The nanobody covers a patch of helices and loops on its target, a bacterial carboxymuconolactone decarboxylase family protein. The patch includes the end of one helix, the loop that follows it, and a stretch near the C-terminus.

Target sequence: MKLPDTYRGVNARYPEVARAFQALGDAIHSAGPLTERERRLVKLAIAVGARLEGGVHSNARKCLYSGMQPDEVRQVALLALTTIGFPSMAAALTWIEDVIGSAKAGSHDAAAEPEEP

Starting nanobody: AVQLQASGGGFVQPGGSLRLSCAASGFTLSTDNMGWFRQAPGKEREFVSYIGRGGDFTYYADSVKGRFTISRDNSKNTVYLQMNSLRAEDTATYYCAKFKENGDIFSPGGYDYWGQGTQVTVSS

Co-folded model of the target and the binder:
Amino acid sequence: MKLPDTYRGVNARYPEVARAFQALGDAIHSAGPLTERERRLVKLAIAVGARLEGGVHSNARKCLYSGMQPDEVRQVALLALTTIGFPSMAAALTWIEDVIGSAKAGSHDAAAEPEEP
Amino acid sequence: AVQLQASGGGFVQPGGSLRLSCAASGFTLSTDNMGWFRQAPGKEREFVSYIGRGGDFTYYADSVKGRFTISRDNSKNTVYLQMNSLRAEDTATYYCAKFKENGDIFSPGGYDYWGQGTQVTVSS
């Protein structure tokens, strides 16, 4: 799997695109009244619903690194069950557990995964 | 009054071990996320370790991963930092801190109460 290499390649090869994408993310984050906590939970839920493994990893890390409890992060995947079905919810939950387990176990090479804005 | 009391520092040779304690008074640790930071002379305070209030999520700076272990004992209202395989670059004043509701666990600005520092000196 070369997701981290591909992401690094895109950012290095197309730095103006990467900068513009980051600026768009910043503008979106400031465009409304949601708190940072609310925005992080919503972005995680979108990644869960879109079945984006890297997006779930990135947004779950952001939730945990802002001090949320693991069970709050897990619940986001659970809430998707009635919309995306059990196999998709279980996959998302597995991706969330990857992040929780990686931080605890010290498996660190996965930390090279791309971060969404 | 809300207070954090960091203790357990001292002088140790390279490869040695120390256990730091951070005892809380004036609030109940079981409801709070906690962190350890350190500051060497002339440097900014840097992140060392974090533990969530449930104890089921911990995180370590890369420089200490595998050598340091954070834990909590809610019955004693205390957080610990077990430091093994100490190196000269671990020499610093170590601080424990209580995390804010909305912050960055890696940034000192994410924390609103700080303990008194305890000095750790690693030298041969």
């Amino acid at each position: 799997m070369k997701l981290p290499d591909t992401y690094r390649g895109v950012n290095a090869r197309y730095p103006e695109v990467a900068r513009a994408f980051q600026a768009l993310g910043d503008a979106i984050h400031s465009a409304g009244p949601l708190t940072e906590r609310e925005r992080r939970l919503v972005k995680l839920a979108i990644a869960v619903g879109a079945r984006l493994e890297g997006g779930v990893h990135s947004n779950a890390r952001k939730c945990l690194y802002s001090g949320m409890q693991p069970d709050e992060v897990r619940q986001v995947a659970l809430l998707a069950l009635t919309t995306i079905g059990f196999p998709s919810m279980a996959a998302a939950l597995t991706w969330i557990e990857d992040v929780i387990g990686s931080a605890k176990a010290g498996s660190h090479d996965a930390a090279a995964e791309p971060e969404e804005p | 009054a809300v207070q954090l009391q960091a203790s357990g520092g001292g002088f140790v040779q390279p490869g040695g071990s120390l256990r730091l304690s951070c005892a809380a008074s004036g609030f109940t640790l079981s409801t709070d996320n906690m962190g350890w930071f350190r500051q060497a002379p002339g440097k900014e305070r840097e992140f060392v370790s974090y533990i969530g209030r449930g104890g089921d999520f911990t995180y370590y700076a890369d420089s200490v991963k595998g050598r340091f272990t954070i834990s909590r004992d809610n019955s004693k209202n205390t957080v610990y930092l077990q430091m093994n395989s100490l190196r000269a670059e671990d020499t610093a004043t170590y601080y424990c801190a209580k995390f804010k509701e909305n912050g960055d666990i890696f940034s000192p600005g994410g924390y609103d109460y700080w303990g008194q520092g305890t000095q750790v000196t690693v030298s041969s």

All structures and outcomes here are computed predictions, not measurements. Residues are numbered sequentially along each chain, not by an antibody scheme. Each variant is made from the parent, meaning the best design so far, and compared with it.

## Variant 1: Arg53

Problem: What does tyrosine in place of the binder's Arg53, in CDR2, do?

Solution: The variant is predicted to bind more weakly. Arginine rests against target Gln69, whereas the tyrosine variant cannot be placed reliably. A rigid ring may fit here less well than a flexible chain. Arg53 stays.

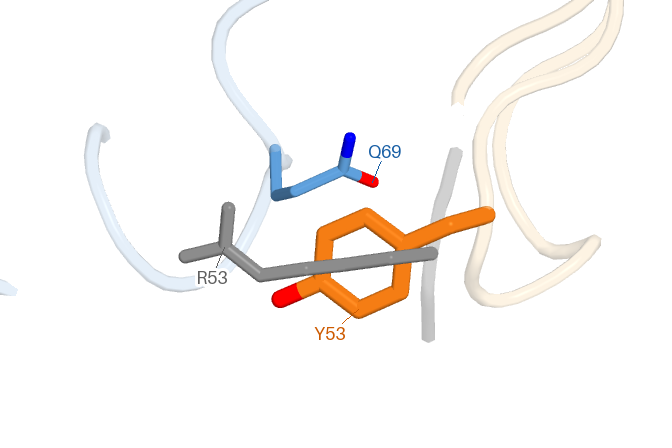
Tyrosine (orange) in place of Arg53 (gray), with target Gln69 (blue). Each close-up shows one of several predicted models, with close polar atoms joined by dashes; the discussion ignores those that don't recur across predictions.

## Variant 2: Arg53

Problem: How does lysine in place of Arg53 compare?

Solution: Predicted affinity is about the same. Lysine, also long and positively charged, keeps the contact with target Gln69. The parent is unchanged.

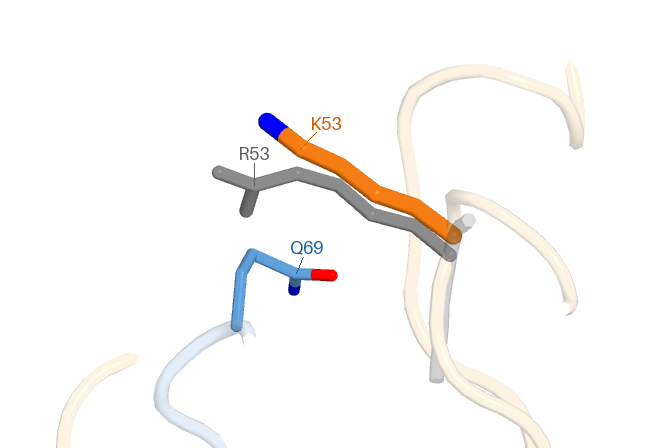
Lysine in place of Arg53, beside target Gln69.

## Variant 3: Phe99

Problem: In CDR3, what follows from isoleucine in place of Phe99?

Solution: Predicted affinity is far lower. Phenylalanine lies against target Ser66 and Gly67, and with isoleucine no dependable binding arrangement emerges. Branching next to the backbone may be awkward here. Phe99 is retained.

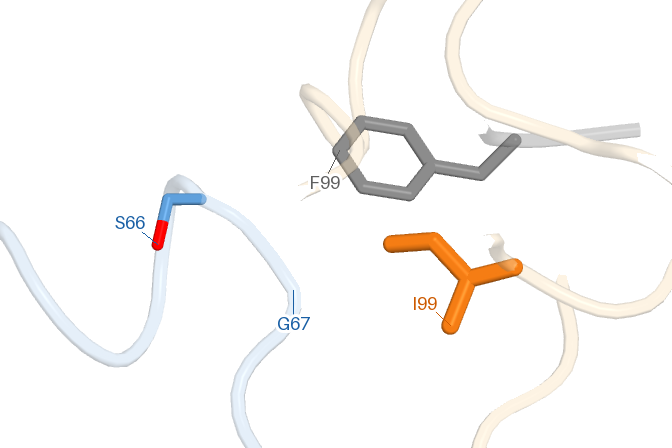
Isoleucine in place of Phe99, with target Ser66 and Gly67.

## Variant 4: Ile105

Problem: How does histidine in place of Ile105, also in CDR3, fare?

Solution: This variant is predicted to bind worse and is set aside. Isoleucine presses against target Tyr65, and their backbones share a hydrogen bond. The histidine variant's position is uncertain, perhaps because a polar ring supports that pairing poorly.

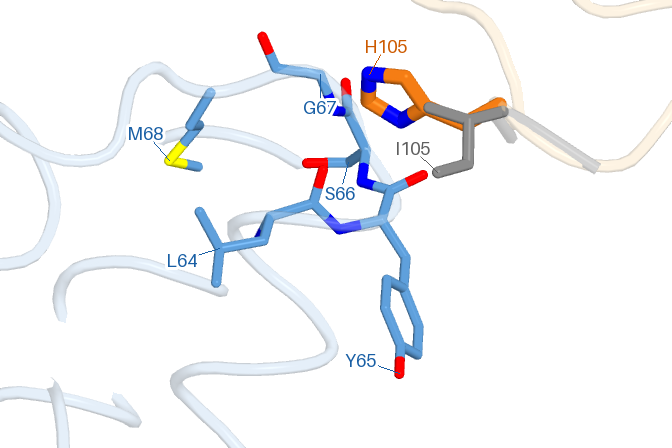
Histidine in place of Ile105, overlaid on the parent's pose near target Leu64 to Met68.

## Variant 5: Asp56

Problem: What is the effect of tyrosine in place of Asp56, in CDR2?

Solution: The nanobody is predicted to bind far more weakly, so Asp56 remains. Aspartate only grazes target Pro70, Arg74 and Lys104, and the tyrosine variant yields no trustworthy complex. Such light contacts do not explain so large a loss.

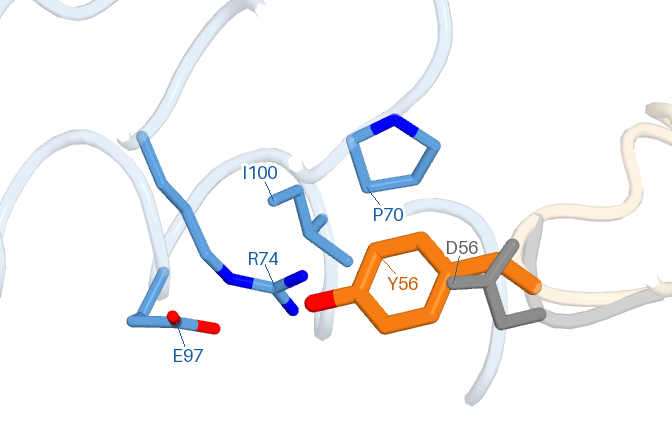
Tyrosine in place of Asp56, overlaid on the parent's pose near target Pro70, Arg74, Glu97 and Ile100.

## Variant 6: Asn102

Problem: What happens with methionine in place of Asn102, in CDR3?

Solution: The variant is predicted to bind far more tightly and becomes the parent. Asparagine hardly reaches target Arg37, while methionine lies along Glu36, Arg37 and Ser66. Binder Gly103 also gains a backbone-to-backbone hydrogen bond with target Ser66. Even charged residues have nonpolar carbon stems, which probably suit methionine's flexible, hydrophobic chain.

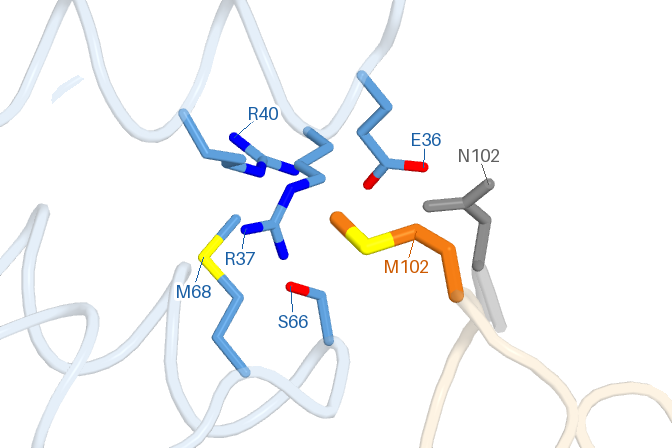
Methionine in place of Asn102, with target Glu36, Arg37, Arg40, Ser66 and Met68.

## Variant 7: Arg53

Problem: On this parent, what does asparagine in place of Arg53 do?

Solution: Predicted affinity is lower, and arginine is kept. Both residues touch target Gln69, and binder Tyr59 even gains contacts with target Ser107 and His108, so contacts do not explain the decline. Taken with tyrosine and lysine, the result suggests a preference for a long, positive side chain.

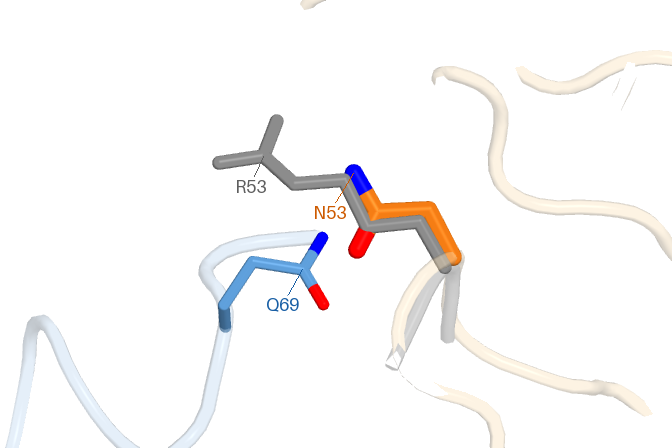
Asparagine in place of Arg53, next to target Gln69.

## Variant 8: Gly52

Problem: How does the design respond to asparagine in place of Gly52, in CDR2?

Solution: It is predicted to bind better, and Asn52 is carried forward. Glycine only brushes target Gln69, whereas asparagine hydrogen-bonds to it, a plausible source of the gain, since amides both donate and accept hydrogen bonds. Binder Phe57 also reaches target Ile100, and binder Asp56 no longer sits close to the like-charged target Asp71.

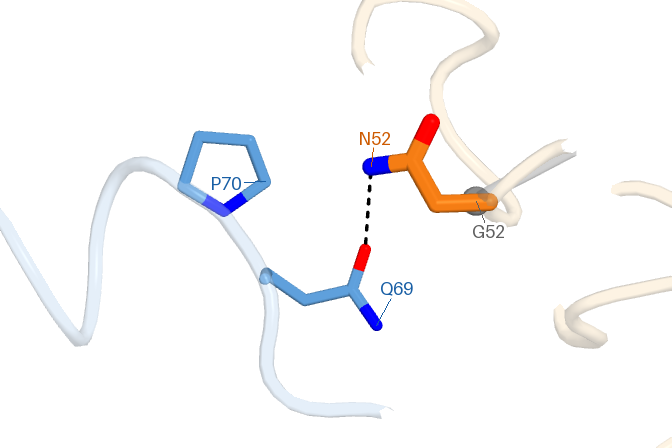
Asparagine in place of Gly52, with target Gln69 and Pro70.

## Variant 9: Met102

Problem: With Asn52 present, what comes of asparagine in place of Met102?

Solution: The reversal is predicted to bind more weakly. Packing against target Glu36, Arg37 and Ser66 dwindles to faint contact with the latter two, and binder Gly103 loses its hydrogen bond to Ser66. This supports the value of methionine's reach, and Met102 stays.

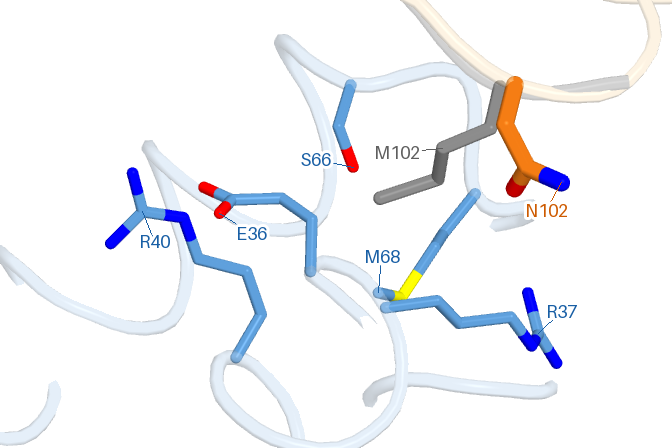
Asparagine in place of Met102, with target Glu36, Arg37, Arg40, Ser66 and Met68.

## Variant 10: Phe99

Problem: What does leucine in place of Phe99 do in CDR3?

Solution: Predicted affinity is higher, making this the new parent. Leucine has less contact with target Ser66 and Gly67 than phenylalanine, and binder Gly103 loses its bond to Ser66, though binder Asn52 now nestles against target Gln69. These changes do not clearly explain the gain. Leucine branches farther from the backbone than isoleucine, so shape may matter, although the two are tested in different parents.

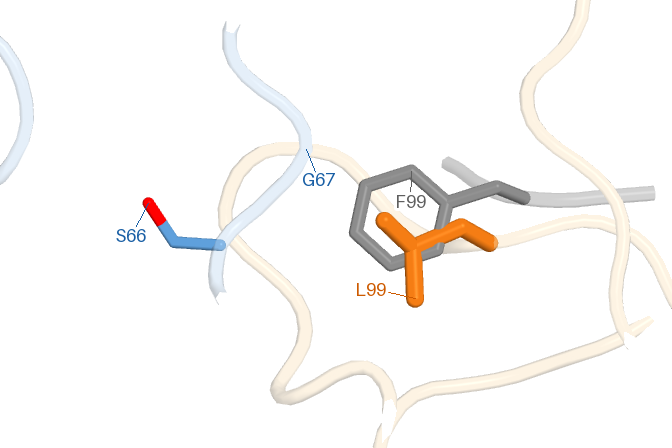
Leucine in place of Phe99, beside target Ser66 and Gly67.

## Variant 11: Phe57

Problem: How does methionine in place of Phe57, in CDR2, compare?

Solution: The variant is predicted to bind worse, so Phe57 remains. The ring spans target Leu64, Tyr65, Pro70, Ile100 and Ala103, while methionine loses Tyr65 and Ala103. A broad ring probably covers this hydrophobic patch better than a slender chain.

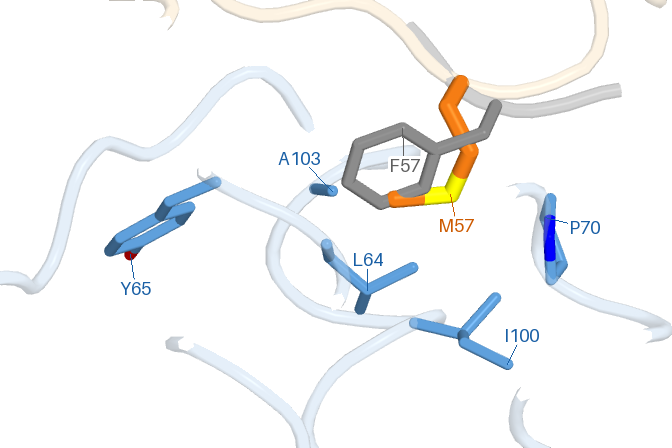
Methionine in place of Phe57, among target Leu64, Tyr65, Pro70, Ile100 and Ala103.

## Variant 12: Tyr59

Problem: What results from valine in place of Tyr59, in CDR2?

Solution: Predicted affinity hardly moves, and the parent stands. Tyrosine leans on target Tyr65 and Ala103, which the shorter valine only skims. That packing appears to contribute little.

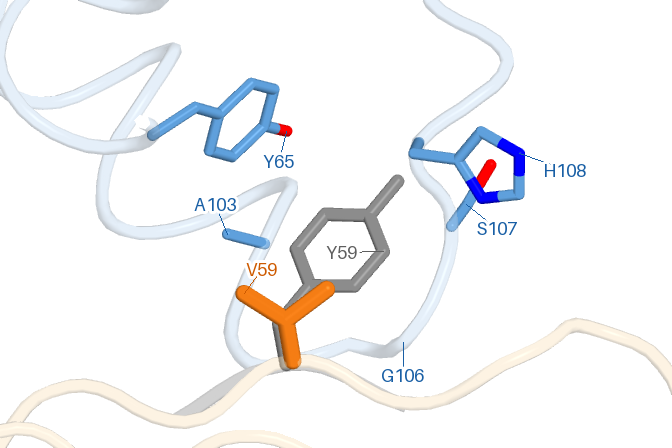
Valine in place of Tyr59, with target Tyr65, Ala103 and Gly106 to His108.

## Variant 13: Ile105

Problem: What about arginine in place of Ile105, in CDR3?

Solution: This variant is predicted to bind far worse, and Ile105 is kept. Isoleucine offers target Tyr65 both packing and a backbone hydrogen bond, while the arginine variant has no reliable placement. Together with histidine, this suggests that the site prefers a compact, nonpolar side chain.

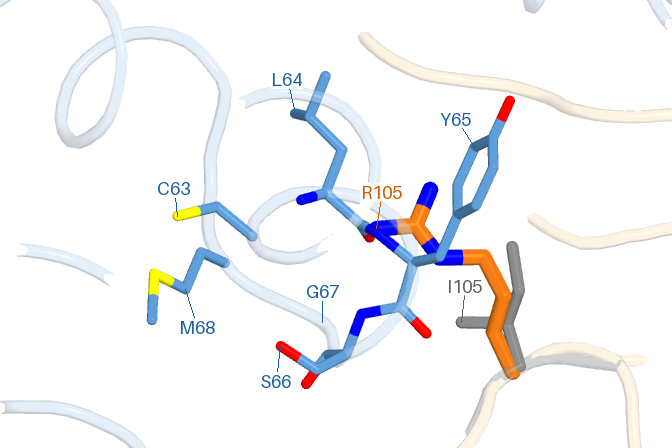
Arginine in place of Ile105, overlaid on the parent's pose near target Cys63 to Met68.

## Variant 14: Gly54

Problem: How does aspartate in place of Gly54, in CDR2, fare?

Solution: The variant is predicted to bind about as well as the parent and is not adopted. Either residue makes only glancing contact with target Gln69. Binder Asn52 loses its packing against that residue, at no evident cost.

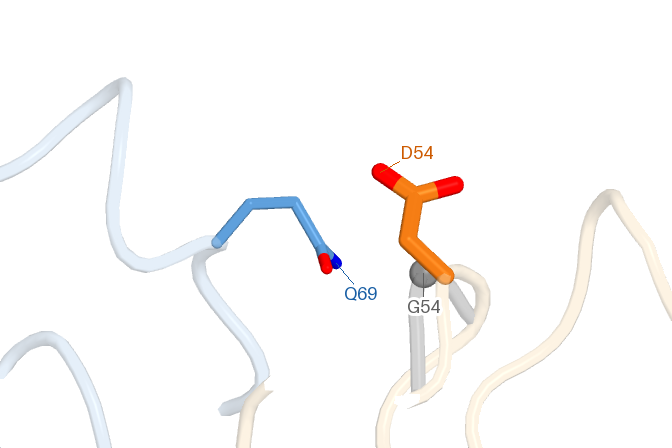
Aspartate in place of Gly54, near target Gln69.

## Variant 15: Thr58

Problem: What is the effect of isoleucine in place of Thr58, in CDR2?

Solution: Predicted affinity is essentially unchanged, and Thr58 stays. Both residues scarcely meet target Ala103 and Lys104, so a more hydrophobic side chain probably has little to engage.

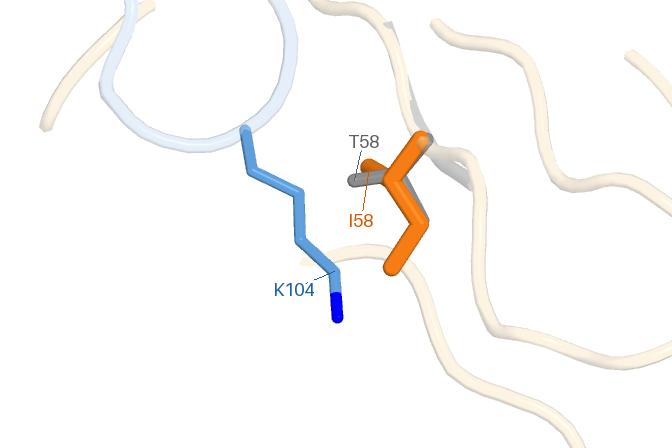
Isoleucine in place of Thr58, near target Lys104.

## What the target wants

The best design overall carries asparagine in place of Gly52, leucine in place of Phe99 and methionine in place of Asn102. Its interface is modelled with confidence, and it is predicted to bind far more tightly than the starting nanobody.

Final sequence: AVQLQASGGGFVQPGGSLRLSCAASGFTLSTDNMGWFRQAPGKEREFVSYINRGGDFTYYADSVKGRFTISRDNSKNTVYLQMNSLRAEDTATYYCAKLKEMGDIFSPGGYDYWGQGTQVTVSS

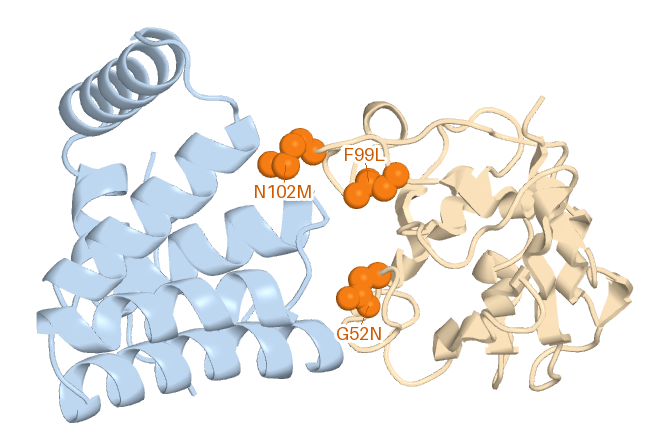
The final complex, with the target pale blue, the binder pale orange and the side chains that differ from the start as orange spheres.

The predictions favor a binder that surrounds the target's Leu64 to Pro70 stretch with hydrophobic packing and well-placed hydrogen bonds. They favor an aromatic ring at binder position 57 for the patch around target Leu64 and Ile100, a compact nonpolar residue at 105 against target Tyr65, and a long, flexible hydrophobic chain at 102 along target Glu36, Arg37 and Ser66. Target Gln69 is best met by an amide at binder position 52 and arginine or lysine at 53, while leucine is the preferred residue tried at 99. Binder Asn33 hydrogen-bonds to target Gly67 and Gln69, and binder Phe106 touches target Tyr65, but no variant tests either.

On the binder, the predictions argue against isoleucine at 99, tyrosine at 56, histidine or arginine at 105, tyrosine or asparagine at 53, methionine at 57 and asparagine at 102. They are largely indifferent to the substitutions tried at 54, 58 and 59.